# Side-chain substitutions in a minibinder against RecT

The starting design is a 69-residue minibinder with three helices, set against Protein RecT from Eubacteriales.

Target sequence: MIIVDMVKALEPEIRRALPAVLTPERFTRMALSAINNTPALAECTPMSFIAAMMNAVQLGLEPNTPLGQACMIPYKNKGVLECQFQLGYKGMIDLAYRTGQVQMIQAQIVREYDYFEYQYGLDPKLIHRPGGDGDRGDITFTYGLFRLTNGGFGFEVSNKADMDAFAAKYSKSFGSKYSP

Starting design: DEDEIIEALLLARARFKVVRKLLKSSPKVMAAFEKFFNPFDKEKFEKLVEEEEENFEEFLFEEFEKEFQ

Here is the predicted structure of the unmutated complex.
């Protein structure tokens, strides 16, 4: 297998960079799993592929899994296919919790008939009371929030115009096709 | 259905926005991230964080497209 040959050729460099508990054999199996999930990665330059794998390993993340924590993505750079490592938001959330500083991270949808009030500035606040049972109406906002173990907090609210702009950027790629 | 997929997309986006805000606003959280990544280049990690919004939106979009094509 060409990927096994690449790992063998780079074994000294890989061994120097691996965490003490990870063997080159384990690294090879992780690399083969990534290729199995995304076959185009086998066509990337060996150094770019190994570099992307090392980023994932050093972050303690497994790329290209259903957990969606990180991806390894092939791209052409000046006609050469290279592998790029990308940290996903689920991976960022996992790493945030590992710090011991985060109590919670949440996201919510606000609808037309909910009670909702927020403000930024020197006295930030966010109050959300979902409407009763039944139809809560159309989406009016979305928000994310976090709370730290020391009592700090923050939030980010997106209004309808912002959400529509985001959807419009990608809506031409959303077909009317729908498959269960 | 289509409404459920749009809602999932919006929730994922909301979580992404607030995670980036957390990283930008909490030096303790950022410093703790750096502890996990030796010998990971600090500039390389900061670049990954700064570029995450674009990468995340493209990643999220591609995953949703696969389910609807």
């Amino acid at each position: 297998m060409i990927i096994v040959d690449m790992v063998k050729a780079l074994e000294p460099e890989i061994r120097r960079a691996l965490p003490a508990v990870l063997t080159p054999e384990r690294f090879t199996r992780m690399a083969l799993s990534a290729i199995n999930n995304t076959p185009a990665l086998a066509e990337c330059t060996p150094m770019s592929f190994i570099a992307a794998m090392m980023n994932a390993v050093q972050l303690g993340l497994e790329p290209n899994t259903p957990l969606g924590q990180a991806c390894m993505i092939p791209y052409k750079n000046k006609g050469v296919l290279e592998c790029q490592f990308q940290l996903g938001y689920k991976g960022m959330i996992d790493l945030a919790y590992r710090t011991g500083q985060v109590q919670m991270i949440q996201a919510q949808i606000v609808r037309e008939y909910d009670y909702f009030e927020y403000q930024y500035g020197l006295d930030p606040k966010l109050i959300h009371r979902p409407g009763g049972d039944g139809d809560r109406g159309d989406i009016t906002f979305t928000y994310g929030l976090f709370r730290l173990t020391n009592g700090g907090f923050g939030f980010e609210v997106s209004n309808k115009a912002d959400m529509d702009a985001f959807a419009a950027k990608y809506s031409k790629s959303f077909g009317s096709k729908y498959s269960p | 259905d289509e409404d459920e997929i749009i809602e999932a997309l919006l929730l994922a986006r909301a979580r992404f926005k607030v995670v980036r805000k957390l990283l930008k606003s909490s030096p303790k959280v950022m410093a703790a991230f750096e502890k996990f990544f030796n010998p990971f280049d600090k500039e390389k990690f900061e670049k990954l964080v700064e570029e995450e919004e674009e990468n995340f939106e493209e990643f999220l979009f591609e995953e949703f497209e696969k389910e609807f094509q």

The binder's first helix lies across the target's strands, with Val18 against target residues 144 to 146 and charged side chains forming salt bridges nearby. Its second helix meets the target's Leu95 and Thr99, while its third runs past the target's Phe85 and Tyr89 to Tyr170.

Nothing here has been assayed: all structures and effects on binding are a model's predictions. Each round makes a substitution in the reference, the best design so far.

## Glu57 to Gln

Does the Glu57 to Gln variant bind more tightly than the reference? No, it is predicted to bind about as tightly. In the third helix, Gln keeps Glu's contact with the target's Phe166 but, being uncharged, loses the salt bridge to Lys169. That bridge seems dispensable.

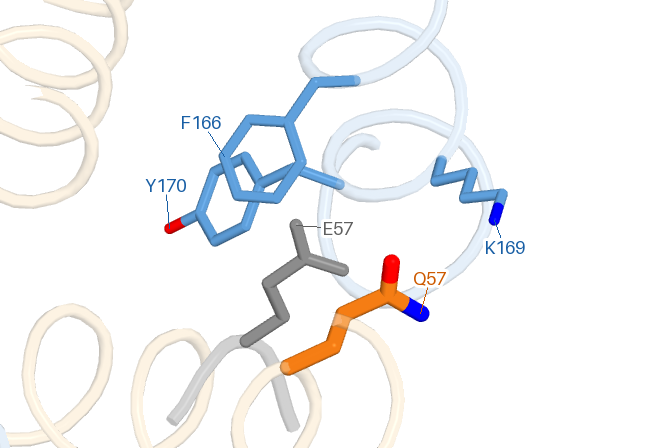
Glu57 to Gln near Phe166, Lys169 and Tyr170, with the old side chain gray, the new one orange and target residues blue. These views use one predicted model apiece and draw its polar contacts as dashes; some don't hold up in repeat predictions, and the text doesn't count them.

## Leu22 to Gln

Would Leu22 to Gln loosen the binder's grip? Yes, the predicted grip weakens. Both side chains reach from the first helix to the target's Phe146, but Gln brings a polar amide to a greasy patch, where shedding its water is probably costly. The binder's Ala14 and Asn55 also lose contacts, though its Phe59 gains one. Leu stays.

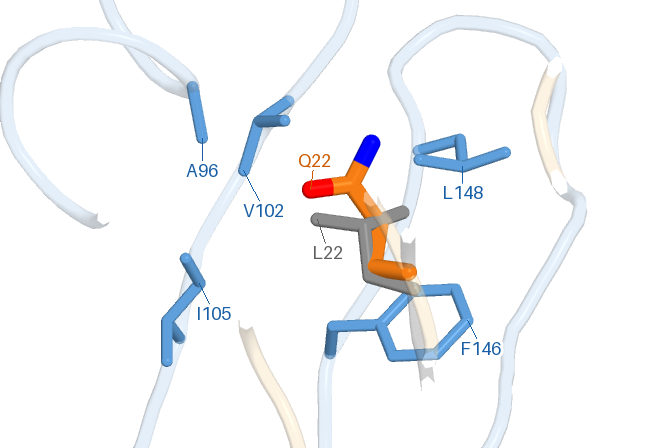
Leu22 to Gln among the target's Val102, Ile105, Phe146 and Leu148.

## Phe56 to Val

Is Phe56 to Val favourable or unfavourable for binding? Neither; it looks neutral in the model. Phe rests against the target's Tyr89, whereas the shorter Val finds no steady partner. This third-helix aromatic contact apparently adds little here.

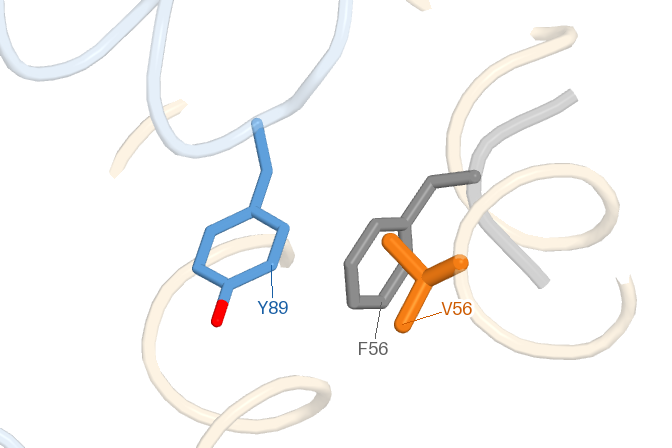
Phe56 to Val beside the target's Tyr89.

## Arg13 to Ile

Is Arg13 to Ile tolerated without loss of affinity? Yes, predicted affinity is about unchanged. Ile preserves the first helix's contact with the target's Phe166, but both Arg13 and the binder's Lys17 give up their salt bridges to the target's Asp162. Water competes for such charges, which may explain why they are scarcely missed.

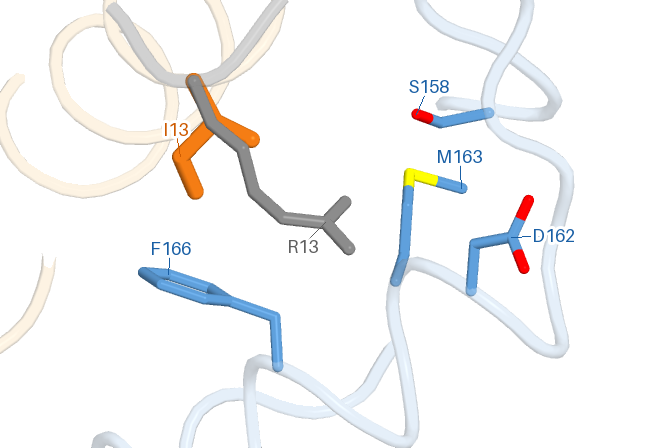
Arg13 to Ile near the target's Asp162, Met163 and Phe166.

## Pro39 to Gln

Is the Pro39 to Gln variant expected to keep, gain or lose binding? It is likely to keep it. This loop position only grazes the target's Gln58, and the longer side chain adds just a brush with the target's Ala17. It seems too peripheral for the exchange to matter.

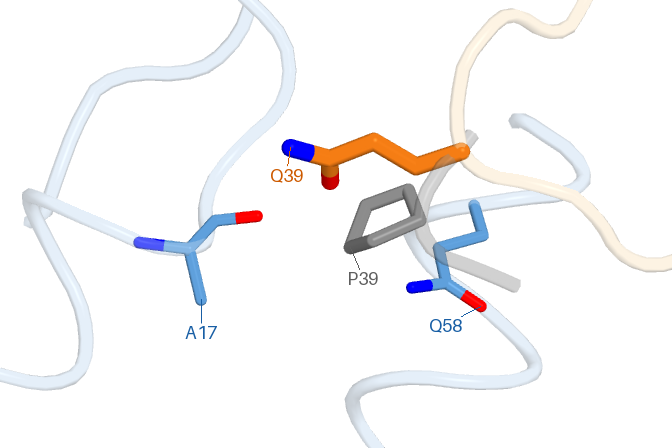
Pro39 to Gln near the target's Ala17 and Gln58.

## Phe36 to Ile

Does Phe36 to Ile impair binding? No, it improves predicted binding, and the variant becomes the reference. In the second helix, Phe leans on the target's Arg98 and Thr99, while Ile retains only Thr99. A more compact hydrophobic group may fit better, but the contacts alone do not explain the gain.

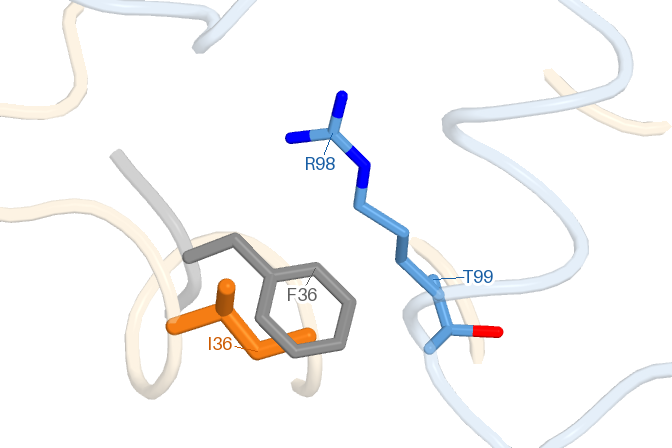
Phe36 to Ile by the target's Arg98 and Thr99, with the old binder superposed on the new pose.

## Leu11 to Phe

Does the Leu11 to Phe variant bind more tightly than the new reference? No, its modelled binding is much the same. From the first helix, Leu covers the target's Ala107, Gln108 and Ile109. The ring keeps Ala107 and Ile109 but misses Gln108, so this strand seems to accept extra bulk without rewarding it.

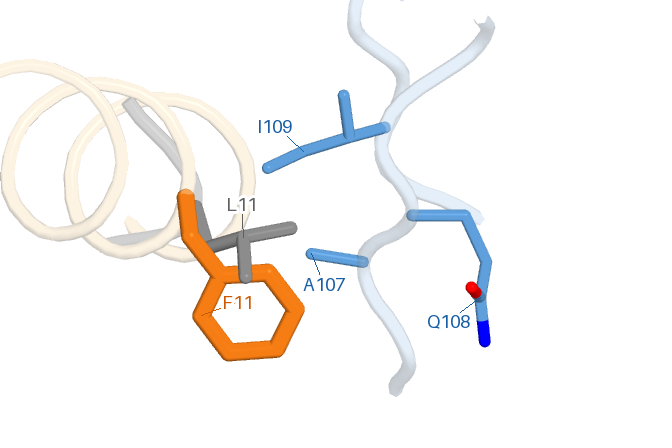
Leu11 to Phe against the target's Ala107, Gln108 and Ile109.

## Phe33 to Tyr

Would Phe33 to Tyr cost the binder its grip? No, the computed grip holds steady. The second-helix ring still meets the target's Leu95 and Thr99, and the added hydroxyl allows hydrogen bonding to the backbone of Leu95 and Ala96. Those bonds may only repay the cost of taking the hydroxyl out of water.

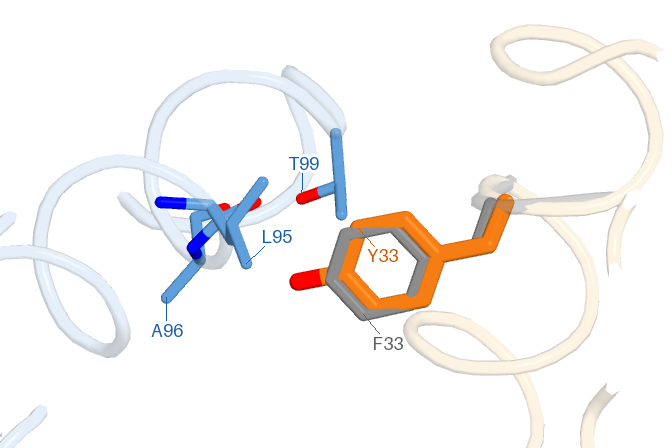
Phe33 to Tyr beside the target's Leu95, Ala96 and Thr99.

## Phe59 to Ser

Is Phe59 to Ser favourable or unfavourable? It is predicted to be favourable, and it joins Ile36 in the reference. Phe presses on the target's Gly68, Cys71 and Gly88, whereas Ser merely skims Gln86.

Along the same third helix, the binder's Glu52 gains a hydrogen bond to the backbone of the target's Tyr89, and its Glu63 gains a salt bridge to the target's Lys90. Contacts from the first helix to the target's Phe166 and Tyr170 drop away. Removing the ring may let the third helix settle better.

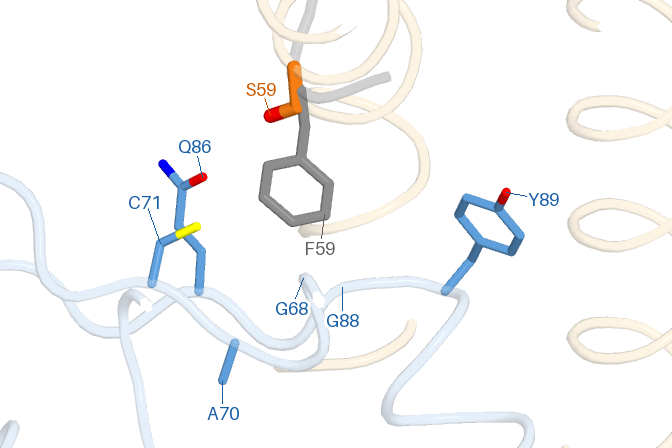
Phe59 to Ser near the target's Gly68, Cys71, Gln86 and Gly88.

## Val29 to Ser

Is Val29 to Ser tolerated without loss of affinity? No, predicted affinity falls, so Val stays. In the second helix, Val lightly touches the target's Thr99, Gln101 and Leu148, and Ser reaches only Gln101. The binder's Lys28 and Phe45 lose target contacts too. Such light contact hardly explains the loss; Val may also support the binder's own fold.

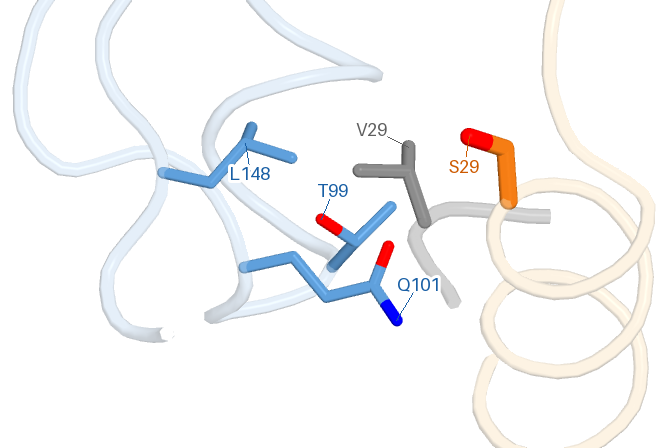
Val29 to Ser near the target's Thr99, Gln101 and Leu148.

## Val18 to Thr

Should the Val18 to Thr variant keep, gain or lose binding? It is expected to keep it. Thr stays against the target's Gly144, Leu145 and Phe146, trading Phe155 for Ile105. Its branched shape resembles Val's, which probably lets it fill the same space despite its hydroxyl.

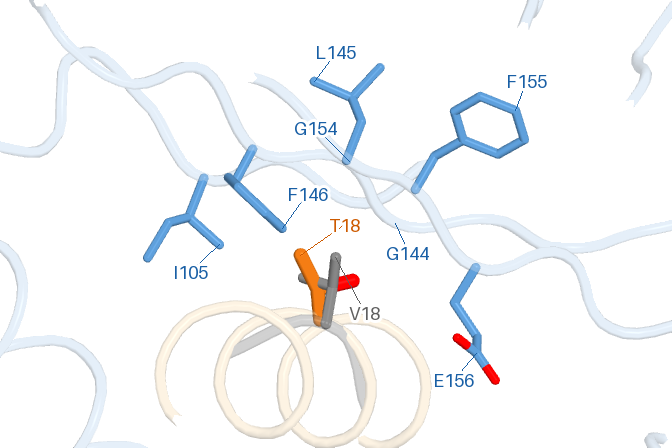
Val18 to Thr among the target's Ile105, Gly144, Leu145, Phe146 and Phe155.

## Glu65 to Asp

Does Glu65 to Asp impair binding? No, predicted binding is left intact. Late in the third helix, the shorter acid still touches the target's Phe174 but loses the hydrogen bond to Ser173. The binder's Phe61 now contacts that serine, perhaps compensating.

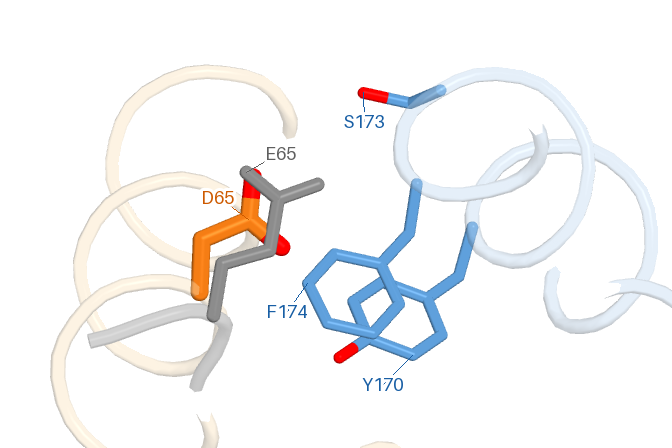
Glu65 to Asp near the target's Tyr170, Ser173 and Phe174.

## Ala14 to Gln

Does the Ala14 to Gln variant bind more tightly than the reference? No, the prediction is about level. Gln keeps this first-helix position against the target's Tyr143 and adds hydrogen bonds to Thr142 and Ser158. The binder's Val18 meanwhile parts from the target's Phe155. There is room for an amide, but its bonds may simply replace bonds to water.

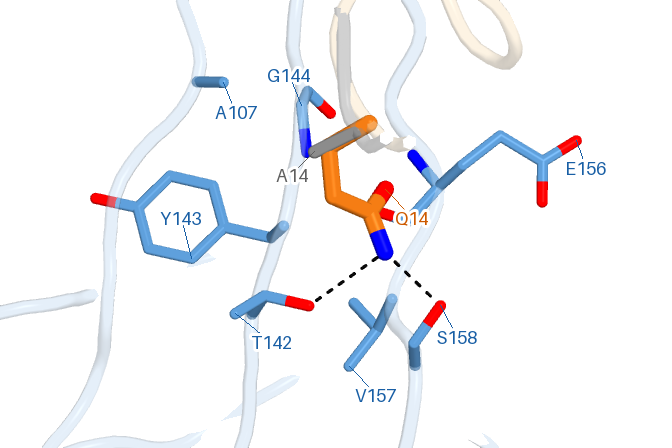
Ala14 to Gln by the target's Thr142, Tyr143 and Ser158.

## Leu11 to Trp

Would Leu11 to Trp slacken the grip? No, it is predicted to stay about the same. Trp touches the target's Ala107 and hydrogen-bonds to its backbone, but gives up Leu's contacts with Gln108 and Ile109. As with Phe, a larger side chain appears to exchange contacts without net benefit.

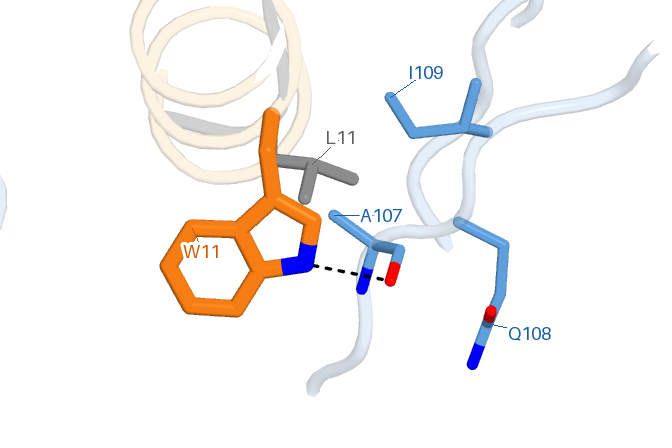
Leu11 to Trp beside the target's Ala107, Gln108 and Ile109.

## Ala14 to Asn

Is Ala14 to Asn favourable or unfavourable? Neither, by the model's estimate. Like Gln, Asn keeps Ala's contact with the target's Tyr143 and bonds to Thr142 and Ser158, while the binder's Val18 again loses the target's Phe155. Amide length seems to make little difference.

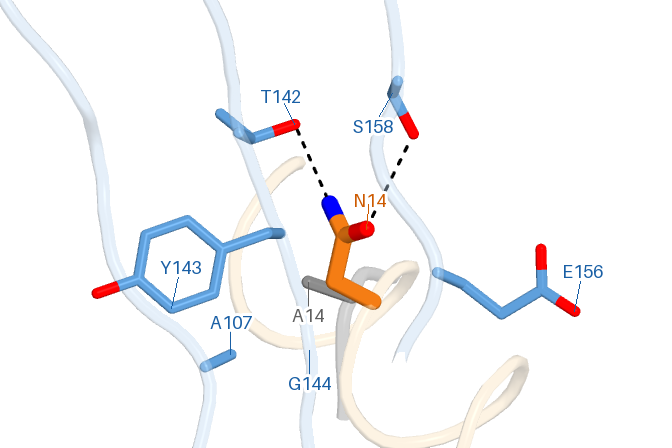
Ala14 to Asn by the target's Thr142, Tyr143 and Ser158.

## Phe16 to Met

Can the binder take Phe16 to Met without losing affinity? Yes, computed affinity hardly moves. Met keeps this first-helix contact with the target's Tyr89 but not with Met92. The binder's Lys17 loses its bonds to the target's Ser158 and Asp162, while its Leu9 and Leu10 gain contact with the target's Phe166. These shifts may cancel, and a ring appears optional.

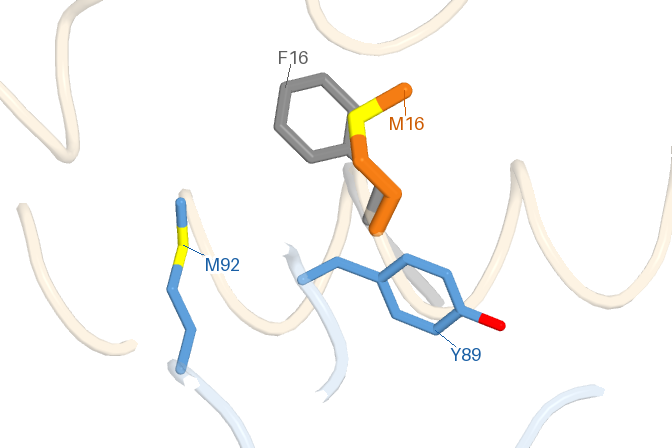
Phe16 to Met beside the target's Tyr89 and Met92.

## What RecT wants from a binder

The best design carries Phe36 to Ile and Phe59 to Ser. Its predicted binding is far better than the starting design's, and its interface is modelled with confidence.

Final design: DEDEIIEALLLARARFKVVRKLLKSSPKVMAAFEKIFNPFDKEKFEKLVEEEEENFEESLFEEFEKEFQ

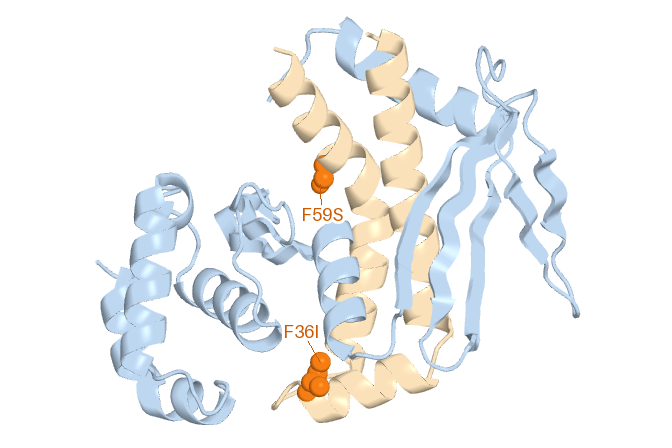
The final complex, with the target pale blue, the binder pale orange and the substituted side chains as orange spheres.

The predictions favour a largely hydrophobic interface. The binder's Leu11, Val18 and Leu22 cover the target's strands. Its Phe16, Val19 and Leu23 meet the target's Met92, and its Phe33, Ile36 and Phe37 gather around the target's Leu95 and Thr99. Of these, positions 19, 23 and 37 remain untested.

They favour keeping Leu22 and Val29 nonpolar, since Gln and Ser respectively weaken modelled binding. They also favour less bulk at two places: Ile over Phe at binder position 36, and Ser over Phe at 59. In the final model Ile36 reaches both the target's Arg98 and Thr99, so the smaller side chain need not forfeit either.

Binder positions 11, 14, 16, 18, 33 and 56 accept the alternatives tried without predicted gain. Added hydrogen bonds at 11, 14 and 33 bring no clear benefit, and losing polar links at 13, 57 or 65 costs little. The predictions therefore favour well-fitting side chains and intact nonpolar patches over simply adding contacts.